Side-chain variants of a nanobody against sporulation initiation phosphotransferase B

The target was sporulation initiation phosphotransferase B from Planococcaceae.

Target sequence: MDKPMTVAQSLRHARHDFLNDLQLIKMNLDLGRLQEAQVLIRSYAEASMHASRLADIGLPLTEEWLLTVNWRFPGFNFQVECQAVTAPTHLDGEFQRFLEDFVELAKQQLSPYQVFDCKILLKSDKAFFEIMISCSENWPDLKLVETDGFTVRKECSEDNTMIVVRARMEG

Starting nanobody, numbered sequentially along the chain: QLQLVESGGGLVQAGGSLRLSCTASGSLGFAGWFRQGPGKEREFVAYINSSQSRRYYADSVKGRFTISRDNAKNTLYLQMNSLKSEDTAVYYCAALAEDDDYNVVWGKGTRVTVSS

Here is the predicted structure of the unmutated complex.
Amino acid sequence: MDKPMTVAQSLRHARHDFLNDLQLIKMNLDLGRLQEAQVLIRSYAEASMHASRLADIGLPLTEEWLLTVNWRFPGFNFQVECQAVTAPTHLDGEFQRFLEDFVELAKQQLSPYQVFDCKILLKSDKAFFEIMISCSENWPDLKLVETDGFTVRKECSEDNTMIVVRARMEG
Amino acid sequence: QLQLVESGGGLVQAGGSLRLSCTASGSLGFAGWFRQGPGKEREFVAYINSSQSRRYYADSVKGRFTISRDNAKNTLYLQMNSLKSEDTAVYYCAALAEDDDYNVVWGKGTRVTVSS
Repeated sequence: MDKPMTVAQSLRHARHDFLNDLQLIKMNLDLGRLQEAQVLIRSYAEASMHASRLADIGLPLTEEWLLTVNWRFPGFNFQVECQAVTAPTHLDGEFQRFLEDFVELAKQQLSPYQVFDCKILLKSDKAFFEIMISCSENWPDLKLVETDGFTVRKECSEDNTMIVVRARMEG
Repeated sequence: QLQLVESGGGLVQAGGSLRLSCTASGSLGFAGWFRQGPGKEREFVAYINSSQSRRYYADSVKGRFTISRDNAKNTLYLQMNSLKSEDTAVYYCAALAEDDDYNVVWGKGTRVTVSS
């Protein structure tokens, strides 16, 4: 059982990452690579916008998991996009537990120095909330456990696995 | 006095794979790979931060190249798959020492040649 990161640990990681990102922008500018520098800046701005949206949907445990996962699991490269405006807040703990269990199972598939590229997309409408996980690996034998409150669907292709967690918004 | 030594370059046919290594004399901060093709300027290839929480790739290599690091061995890796003739270049490792936020150190480079 992993204990959560402290606030101080998280802030230290975030500050260090930010300084490293600034140095990469500076290196591209020093090499005359203006377009690459602009792409990096735009990428950081987009990530910040999605983190802000994620904070507004009322899933603090899931939010913390999503914000810290890349520090906790270096064999994964998660990109998080939040298009949801609301969420079934009573399921926060179940979502967080599902995400943790998914990563713990998937990391058993890692070979040394392998990195899984994964995208997590959160969506909502009036009836449903979805967490969609897309990873650049084919995992037909990965067995995911449903918990109360949502369904899990997995679709595999030759070079991708899509997992959809779907919950009712419940009024 | 951080020193970086690249290895793993060589001649490979298009579609093949190579794995580059960069071994450092001390602990690394951020680290990345750059390359310089014949008659071209040095360009960014891939970057990984010290915590391994962020990785960036040039558009020309996304999906084909993977950067990783082993902090216990002070080593940076670049796995290059599905190589194309356009990937022919001298590949350079660049990094900061863990306690140095500004002074980037460059390796001498390792040559990769991709033949058709």

All structures and binding outcomes were computed predictions, not measurements.

1. The first step combined S51V and Q52Y. Binder Ser51 had hydrogen-bonded to target Asp17, and binder Gln52 had rested against target Pro74. If both swaps were introduced, binding was predicted to weaken. The variant could not be placed reliably on the target, perhaps in part because valine has no hydroxyl to offer a carboxylate. The starting design remained the running best.

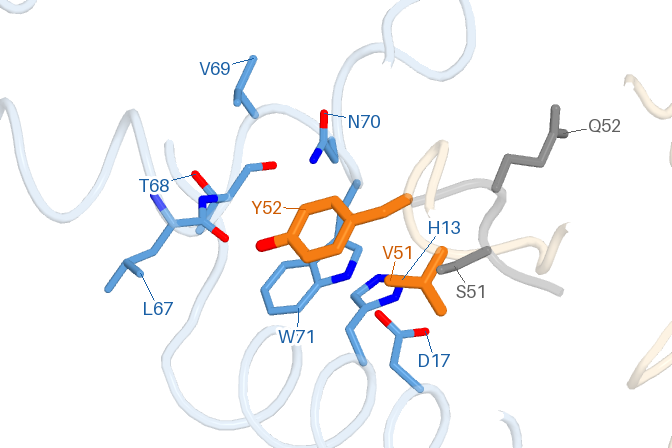
S51V and Q52Y laid onto the earlier pose near target Asp17, Asn70 and Trp71, with old side chains gray, new ones orange and target residues blue. Each close-up shows one of several predicted models, with close polar atoms joined by dashes; the text counts only contacts that most of the models share.

2. N49L and R54W replaced binder Asn49, which hydrogen-bonded to target Asp17 and touched Asn20, and binder Arg54, which formed a salt bridge with target Asp21. Computed affinity declined from the running best, and the pair was dropped. No dependable pose emerged, but hydrophobic replacements would plausibly leave the two aspartates short of polar partners.

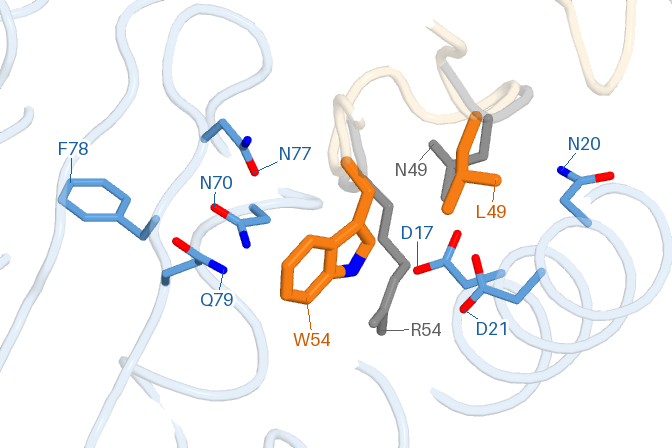
N49L and R54W with target Asp17, Asn20 and Asp21.

3. A94W enlarged a binder residue that grazed target Met27, while V104A trimmed one that lay against target Gln23 and Met27. The predicted outcome was a loss of affinity, so neither was kept. The binding geometry was uncertain; tryptophan may have crowded the site, or alanine may have given up useful packing.

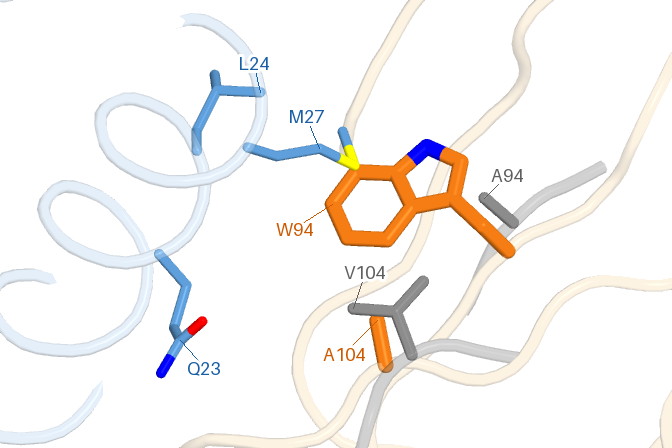
A94W and V104A with target Gln23, Leu24 and Met27.

4. R54K changed the binder's salt-bridge partner for target Asp21, and V104W enlarged the valine beside target Gln23 and Met27. The variant was expected to be less able to bind and was set aside. It had no convincing pose. Since lysine retains the charge, the cost may have come from its different reach or from the tryptophan's bulk.

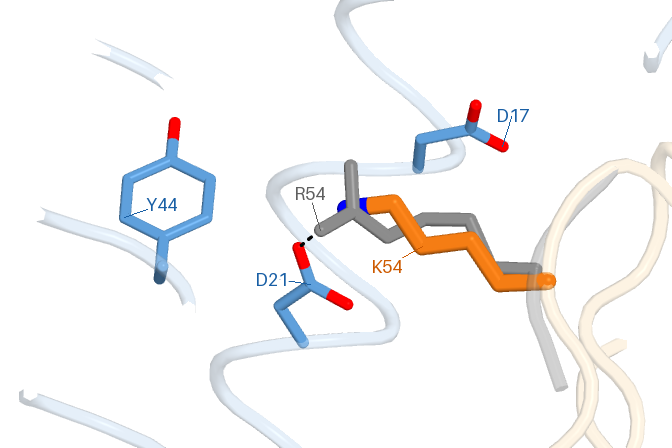
R54K with target Asp17, Asp21 and Tyr44.

5. Y47P, S51R and S53R came together. Binder Tyr47 had touched target Asn20 and Leu24 and hydrogen-bonded to Asp21; both serines had bonded to target Asp17. With these swaps introduced, modelled binding weakened, and all were discarded. No trustworthy complex was obtained. Proline could have distorted the binder's strand, and the arginines may not have fitted where serines had.

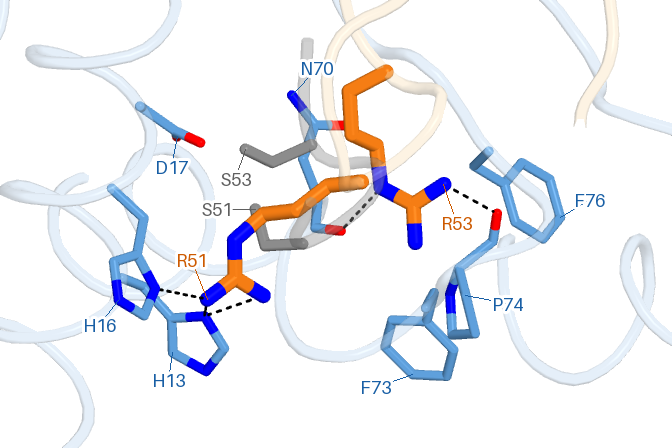
S51R and S53R with target His13, Asp17, Asn70 and Pro74.

6. R54H and R55M removed adjacent binder arginines. The former had paired with target Asp21, while the latter had hydrogen-bonded to the backbone of target Pro74 and leaned on Val115. Predicted affinity fell below that of the running best, which was retained. The pose was unresolved, although methionine cannot donate the side-chain hydrogen bond and a mostly neutral histidine would probably pair less well with aspartate.

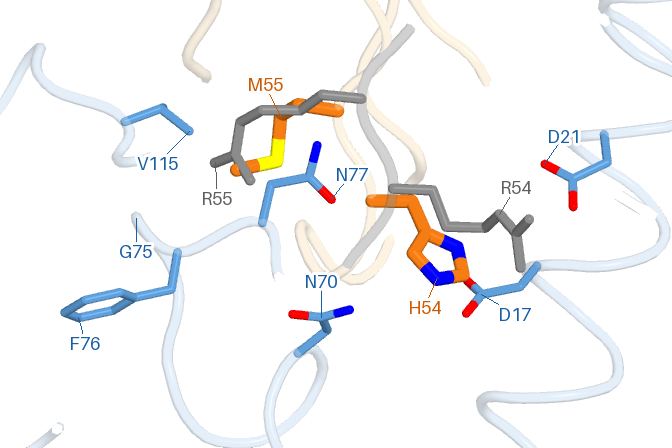
R54H and R55M with target Asp21, Phe76 and Val115.

7. Q52M and A94D altered the binder's contact with target Pro74 and its glancing approach to target Met27. The prediction was a loss of affinity, and neither swap was carried forward. No reliable contacts were available to explain it. One possibility was the cost of placing a carboxylate in largely nonpolar surroundings.

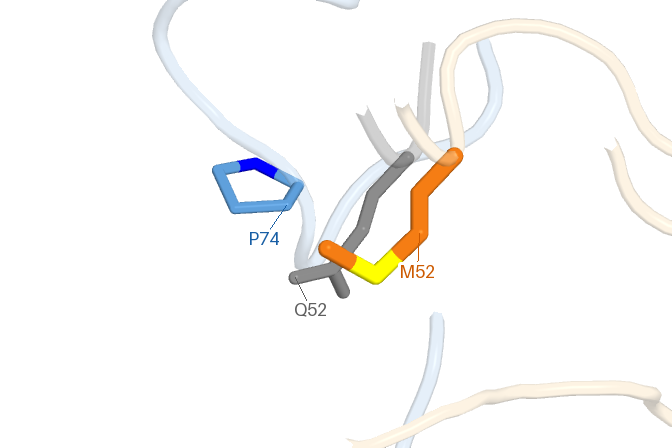
Q52M beside target Pro74.

8. N49Y and S53K replaced two binder residues that hydrogen-bonded to target Asp17. The serine had also bonded to target Trp71 and nestled against Asn70. The swaps were predicted to leave the nanobody less able to bind and were not kept. No settled pose was found; the larger side chains may have disrupted a closely spaced polar network.

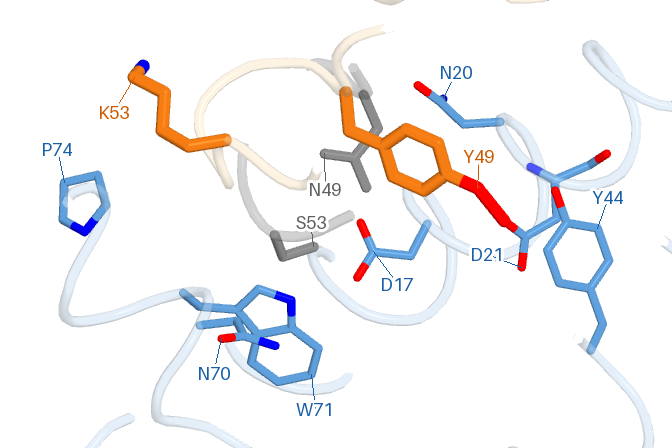
N49Y and S53K with target Asp17, Asn20, Asn70 and Trp71.

9. This step joined F30E, Q52S and R54N. On the target, the phenylalanine had covered Asn20, Gln23 and Met27, the glutamine had met Pro74, and the arginine had paired with Asp21. If all three were swapped, binding was expected to weaken, so the running best stood. The variant's placement was doubtful. Adding an acid while removing a base may have been unfavorable near the target's aspartates, as may losing the aromatic ring.

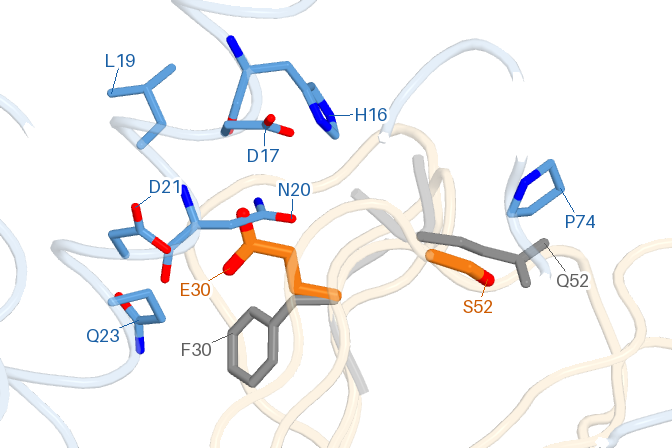
F30E and Q52S laid onto the earlier pose near target Asn20, Gln23 and Pro74.

10. S53D and A94G changed a binder serine bonded to target Asp17 and Trp71 and the alanine at the edge of target Met27. Modelled affinity declined, leaving the starting design as the running best. There was no credible pose to inspect, but repulsion between neighboring aspartates or a strand loosened by glycine could have contributed.

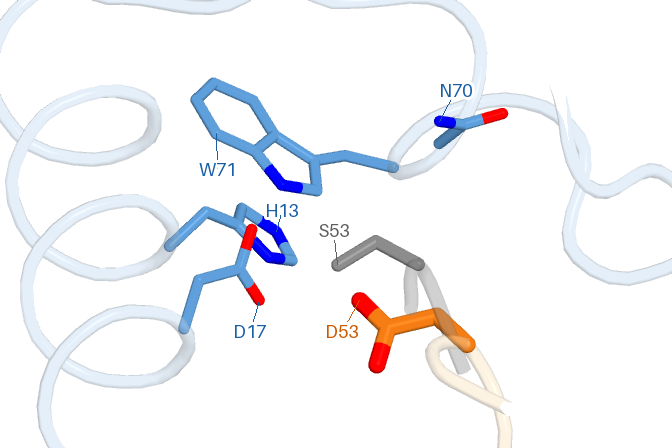
S53D with target Asp17, Asn70 and Trp71.

11. Y56W and Y102E replaced two binder tyrosines. Tyr56 had sat against target Leu24, Leu40 and Tyr44, whereas binder Tyr102 only brushed target Gln23. The predicted outcome was a gain of affinity, and the variant became the running best. Binder Trp56 lay against target Leu24 and Leu40, and the glutamate made no consistent contact. The broader indole may have suited the leucines, although the two swaps were not tested separately.

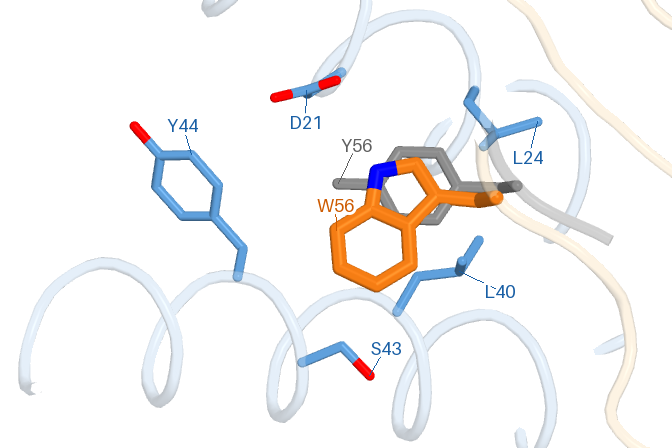
Y56W with target Leu24, Leu40 and Tyr44.

12. F30L, N49R and D101Y followed. On the target, the phenylalanine had contacted Asn20, Gln23 and Met27, the asparagine had engaged Asp17 and Asn20, and the aspartate had skimmed Gln23. The variant was expected to be better able to bind and became the running best. Binder Arg49 formed salt bridges with both target Asp17 and Asp21. Binder Leu30 touched target Asn20, Gln23 and Leu24, with a backbone hydrogen bond to Gln23, while the new tyrosine made only light contact. Elsewhere, binder Tyr47 and the Asp100 backbone gained hydrogen bonds to target Asn28 and Gln23, respectively, and binder Glu43 lost its salt bridge to target Arg33. Pairing one guanidinium with two acids a helical turn apart was a plausible source of the gain, though not an isolated one.

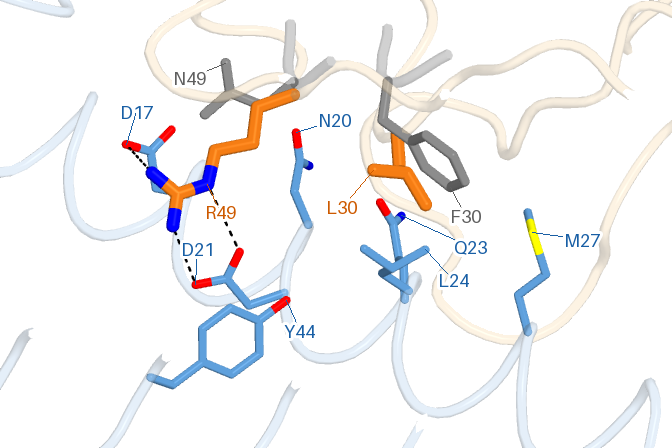
F30L and N49R with target Asp17, Asp21, Gln23 and Leu24.

13. R49K and R55Y exchanged the binder arginine bridging target Asp17 and Asp21 and the one contacting target Pro74 and Val115. Once both were introduced, predicted binding weakened greatly, and they were rejected. The variant lacked a reliable pose. Lysine may have been unable to span both acids, and tyrosine may have missed the hydrogen bond to the target backbone.

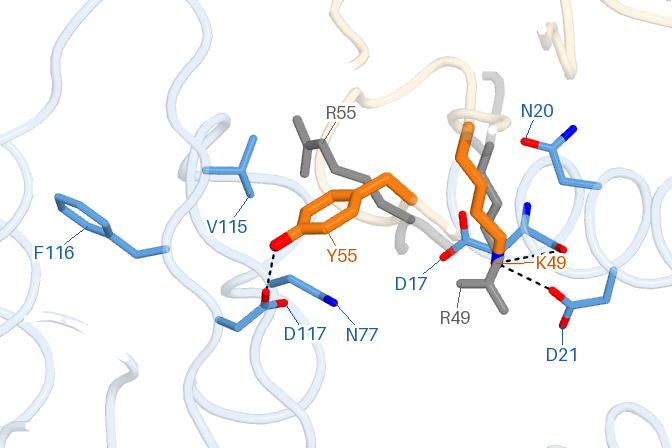
R49K and R55Y with target Asp17, Asp21 and Val115.

14. G29L and A97S altered peripheral binder residues: the glycine had scarcely reached target Asn20 and Gln23, and the alanine had grazed Gln23. Computed affinity dropped far below the running best, so neither was retained. Binder Leu29 met target His16, while the serine had no stable partner. Binder Leu30 and Asp100 lost their backbone hydrogen bonds to target Gln23, and binder Tyr47 lost its bond to target Asn28. This suggested that the swaps had shifted the binding loops.

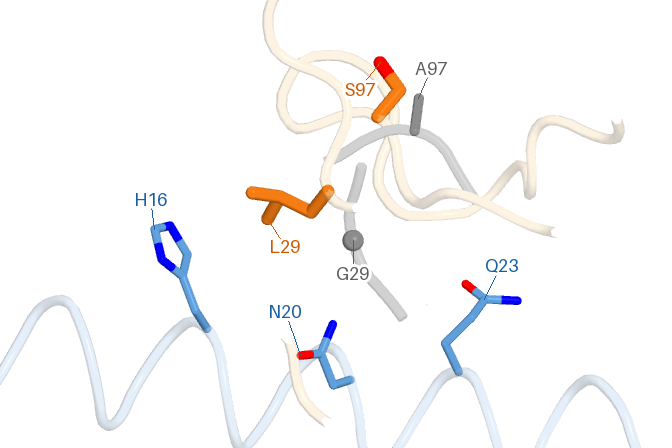
G29L and A97S with target His16, Asn20 and Gln23.

15. R54Y, R55D and Y101R were made together. Binder Arg54 now hydrogen-bonded to target Ser43, binder Arg55 still held target Pro74 and Val115, and binder Tyr101 lightly touched target Leu19, Gln23 and Lys26. The prediction was a large loss of affinity, and the running best was unchanged. Without a dependable pose the cause remained open, although removing two arginines and adding an acid may have spoiled both hydrogen bonding and charge matching.

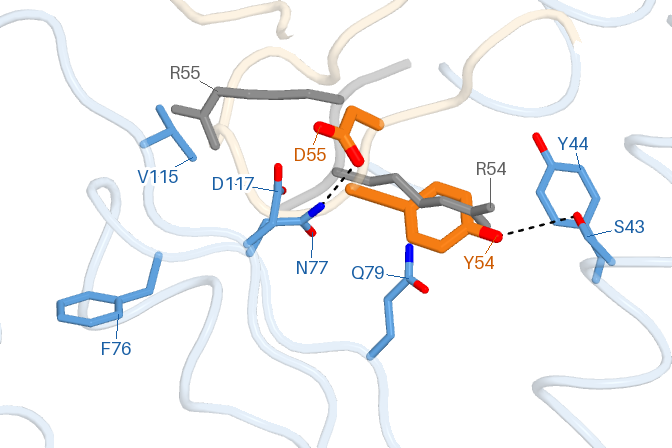
R54Y and R55D with target Ser43, Val115 and Asp117.

16. R49N and W56Y restored two starting residues. In the running best, the arginine bridged target Asp17 and Asp21, and the tryptophan touched target Leu24, Leu40 and Tyr44. The reversal was predicted to leave the nanobody less able to bind and was not adopted. Binder Asn49 hydrogen-bonded to target Asp17 and touched Asn20, while binder Tyr56 reached only target Leu40. Binder Arg54 regained its salt bridge to target Asp21, apparently without making up the difference. The comparison supported the arginine and tryptophan as a pair without apportioning their value.

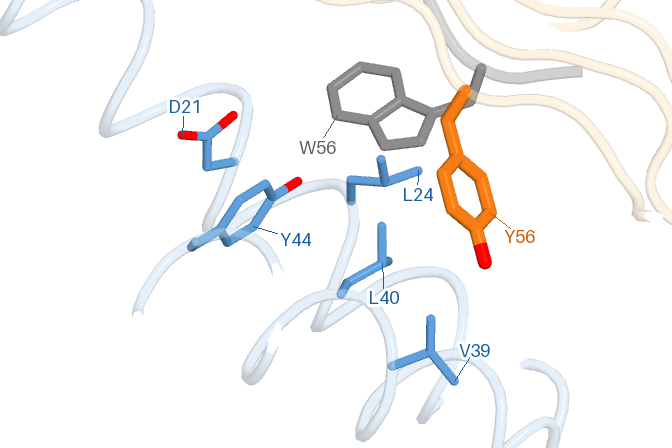
W56Y with target Leu24, Leu40 and Tyr44.

17. G29Y and R54T replaced the binder glycine near target Asn20 and Gln23 and the arginine bonded to target Ser43. With both introduced, binding was expected to weaken sharply, and they were discarded. No clear binding arrangement emerged. The loop may have needed glycine's small size or flexibility, but loss of the arginine could also have mattered.

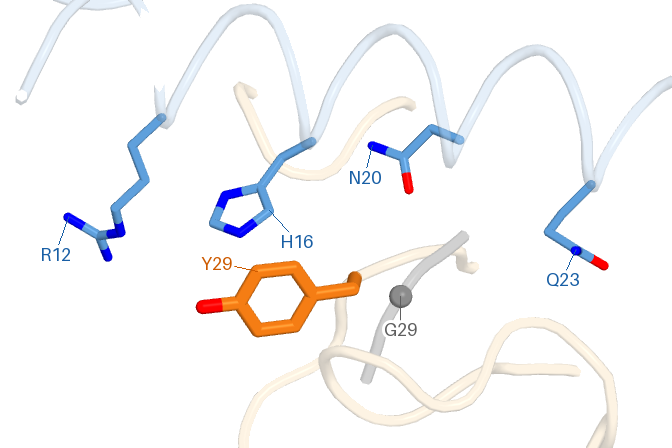
G29Y with target His16, Asn20 and Gln23.

18. L30F and L96S changed two binder leucines, the former against target Asn20, Gln23 and Leu24 and the latter against Gln23. Predicted affinity improved over the running best, and both swaps were kept. Binder Phe30 covered target Gln23, Leu24 and Met27, while the serine only skirted Gln23. Binder Arg42 and Phe44 gained packing against target Leu31 and Leu24, respectively, and binder Glu43 recovered its salt bridge to target Arg33. In exchange, binder Tyr47 lost target Met27 and Asn28, and binder Trp56 lost target Tyr44. The smaller serine may have let the ring settle along the helix, though neither swap was assessed alone.

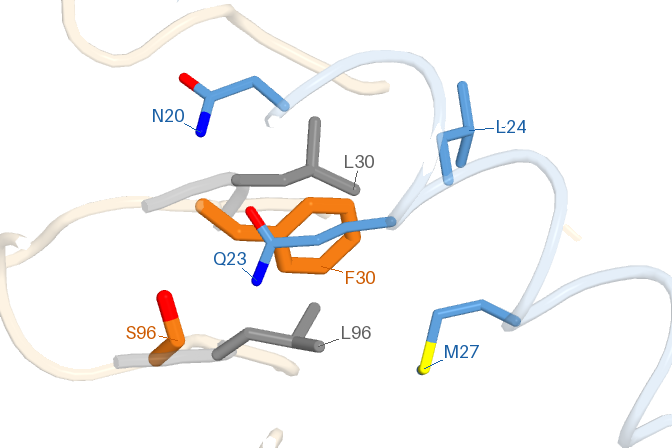
L30F and L96S with target Gln23, Leu24 and Met27.

The design from step 18 was the best overall, differing from the start by N49R, Y56W, L96S, D101Y and Y102E. It was predicted to bind far better than the start, and its interface was modelled with moderate confidence.

Final sequence: QLQLVESGGGLVQAGGSLRLSCTASGSLGFAGWFRQGPGKEREFVAYIRSSQSRRWYADSVKGRFTISRDNAKNTLYLQMNSLKSEDTAVYYCAASAEDDYENVVWGKGTRVTVSS

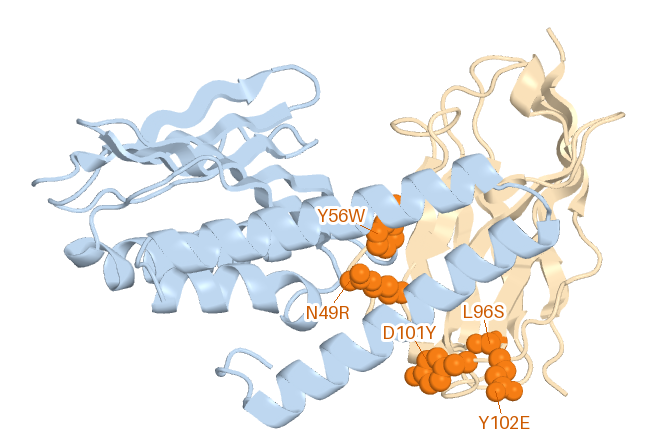
The whole final complex, with the target pale blue, the binder pale orange and side chains that differ from the start as orange spheres.

The predictions favored a binder that matched both the acidic and the nonpolar stretches of the target helix running from His16 to Leu31. The acidic stretch suited arginine at binder position 49, bridging target Asp17 and Asp21. Around it, binder Ser51 and Ser53 offered small hydroxyl side chains to target Asp17, and binder Tyr47 hydrogen-bonded to target Asp21. The nonpolar stretch, target Leu24, Met27 and Leu31, suited the hydrophobic side chains of binder Phe30, Phe34, Phe44, Val104 and Trp106, with leucine also accommodated at position 30. Nearby, binder Trp56 supplied a large aromatic surface for target Leu40. On the target's loops, binder Gln52 met Pro74, and binder Arg55 bonded to that proline's backbone while resting on target Val115.

The predictions disfavored variants with bulky residues at binder position 29, larger or charged replacements for Ser51 and Ser53, or leucine, tyrosine or lysine at position 49. Every variant that replaced binder Gln52, Arg54, Arg55, Ala94 or Val104 also fared worse, although the final contacts did not explain a need for Arg54 or Ala94. Because every step changed at least two residues, these preferences applied most firmly to the combinations tested.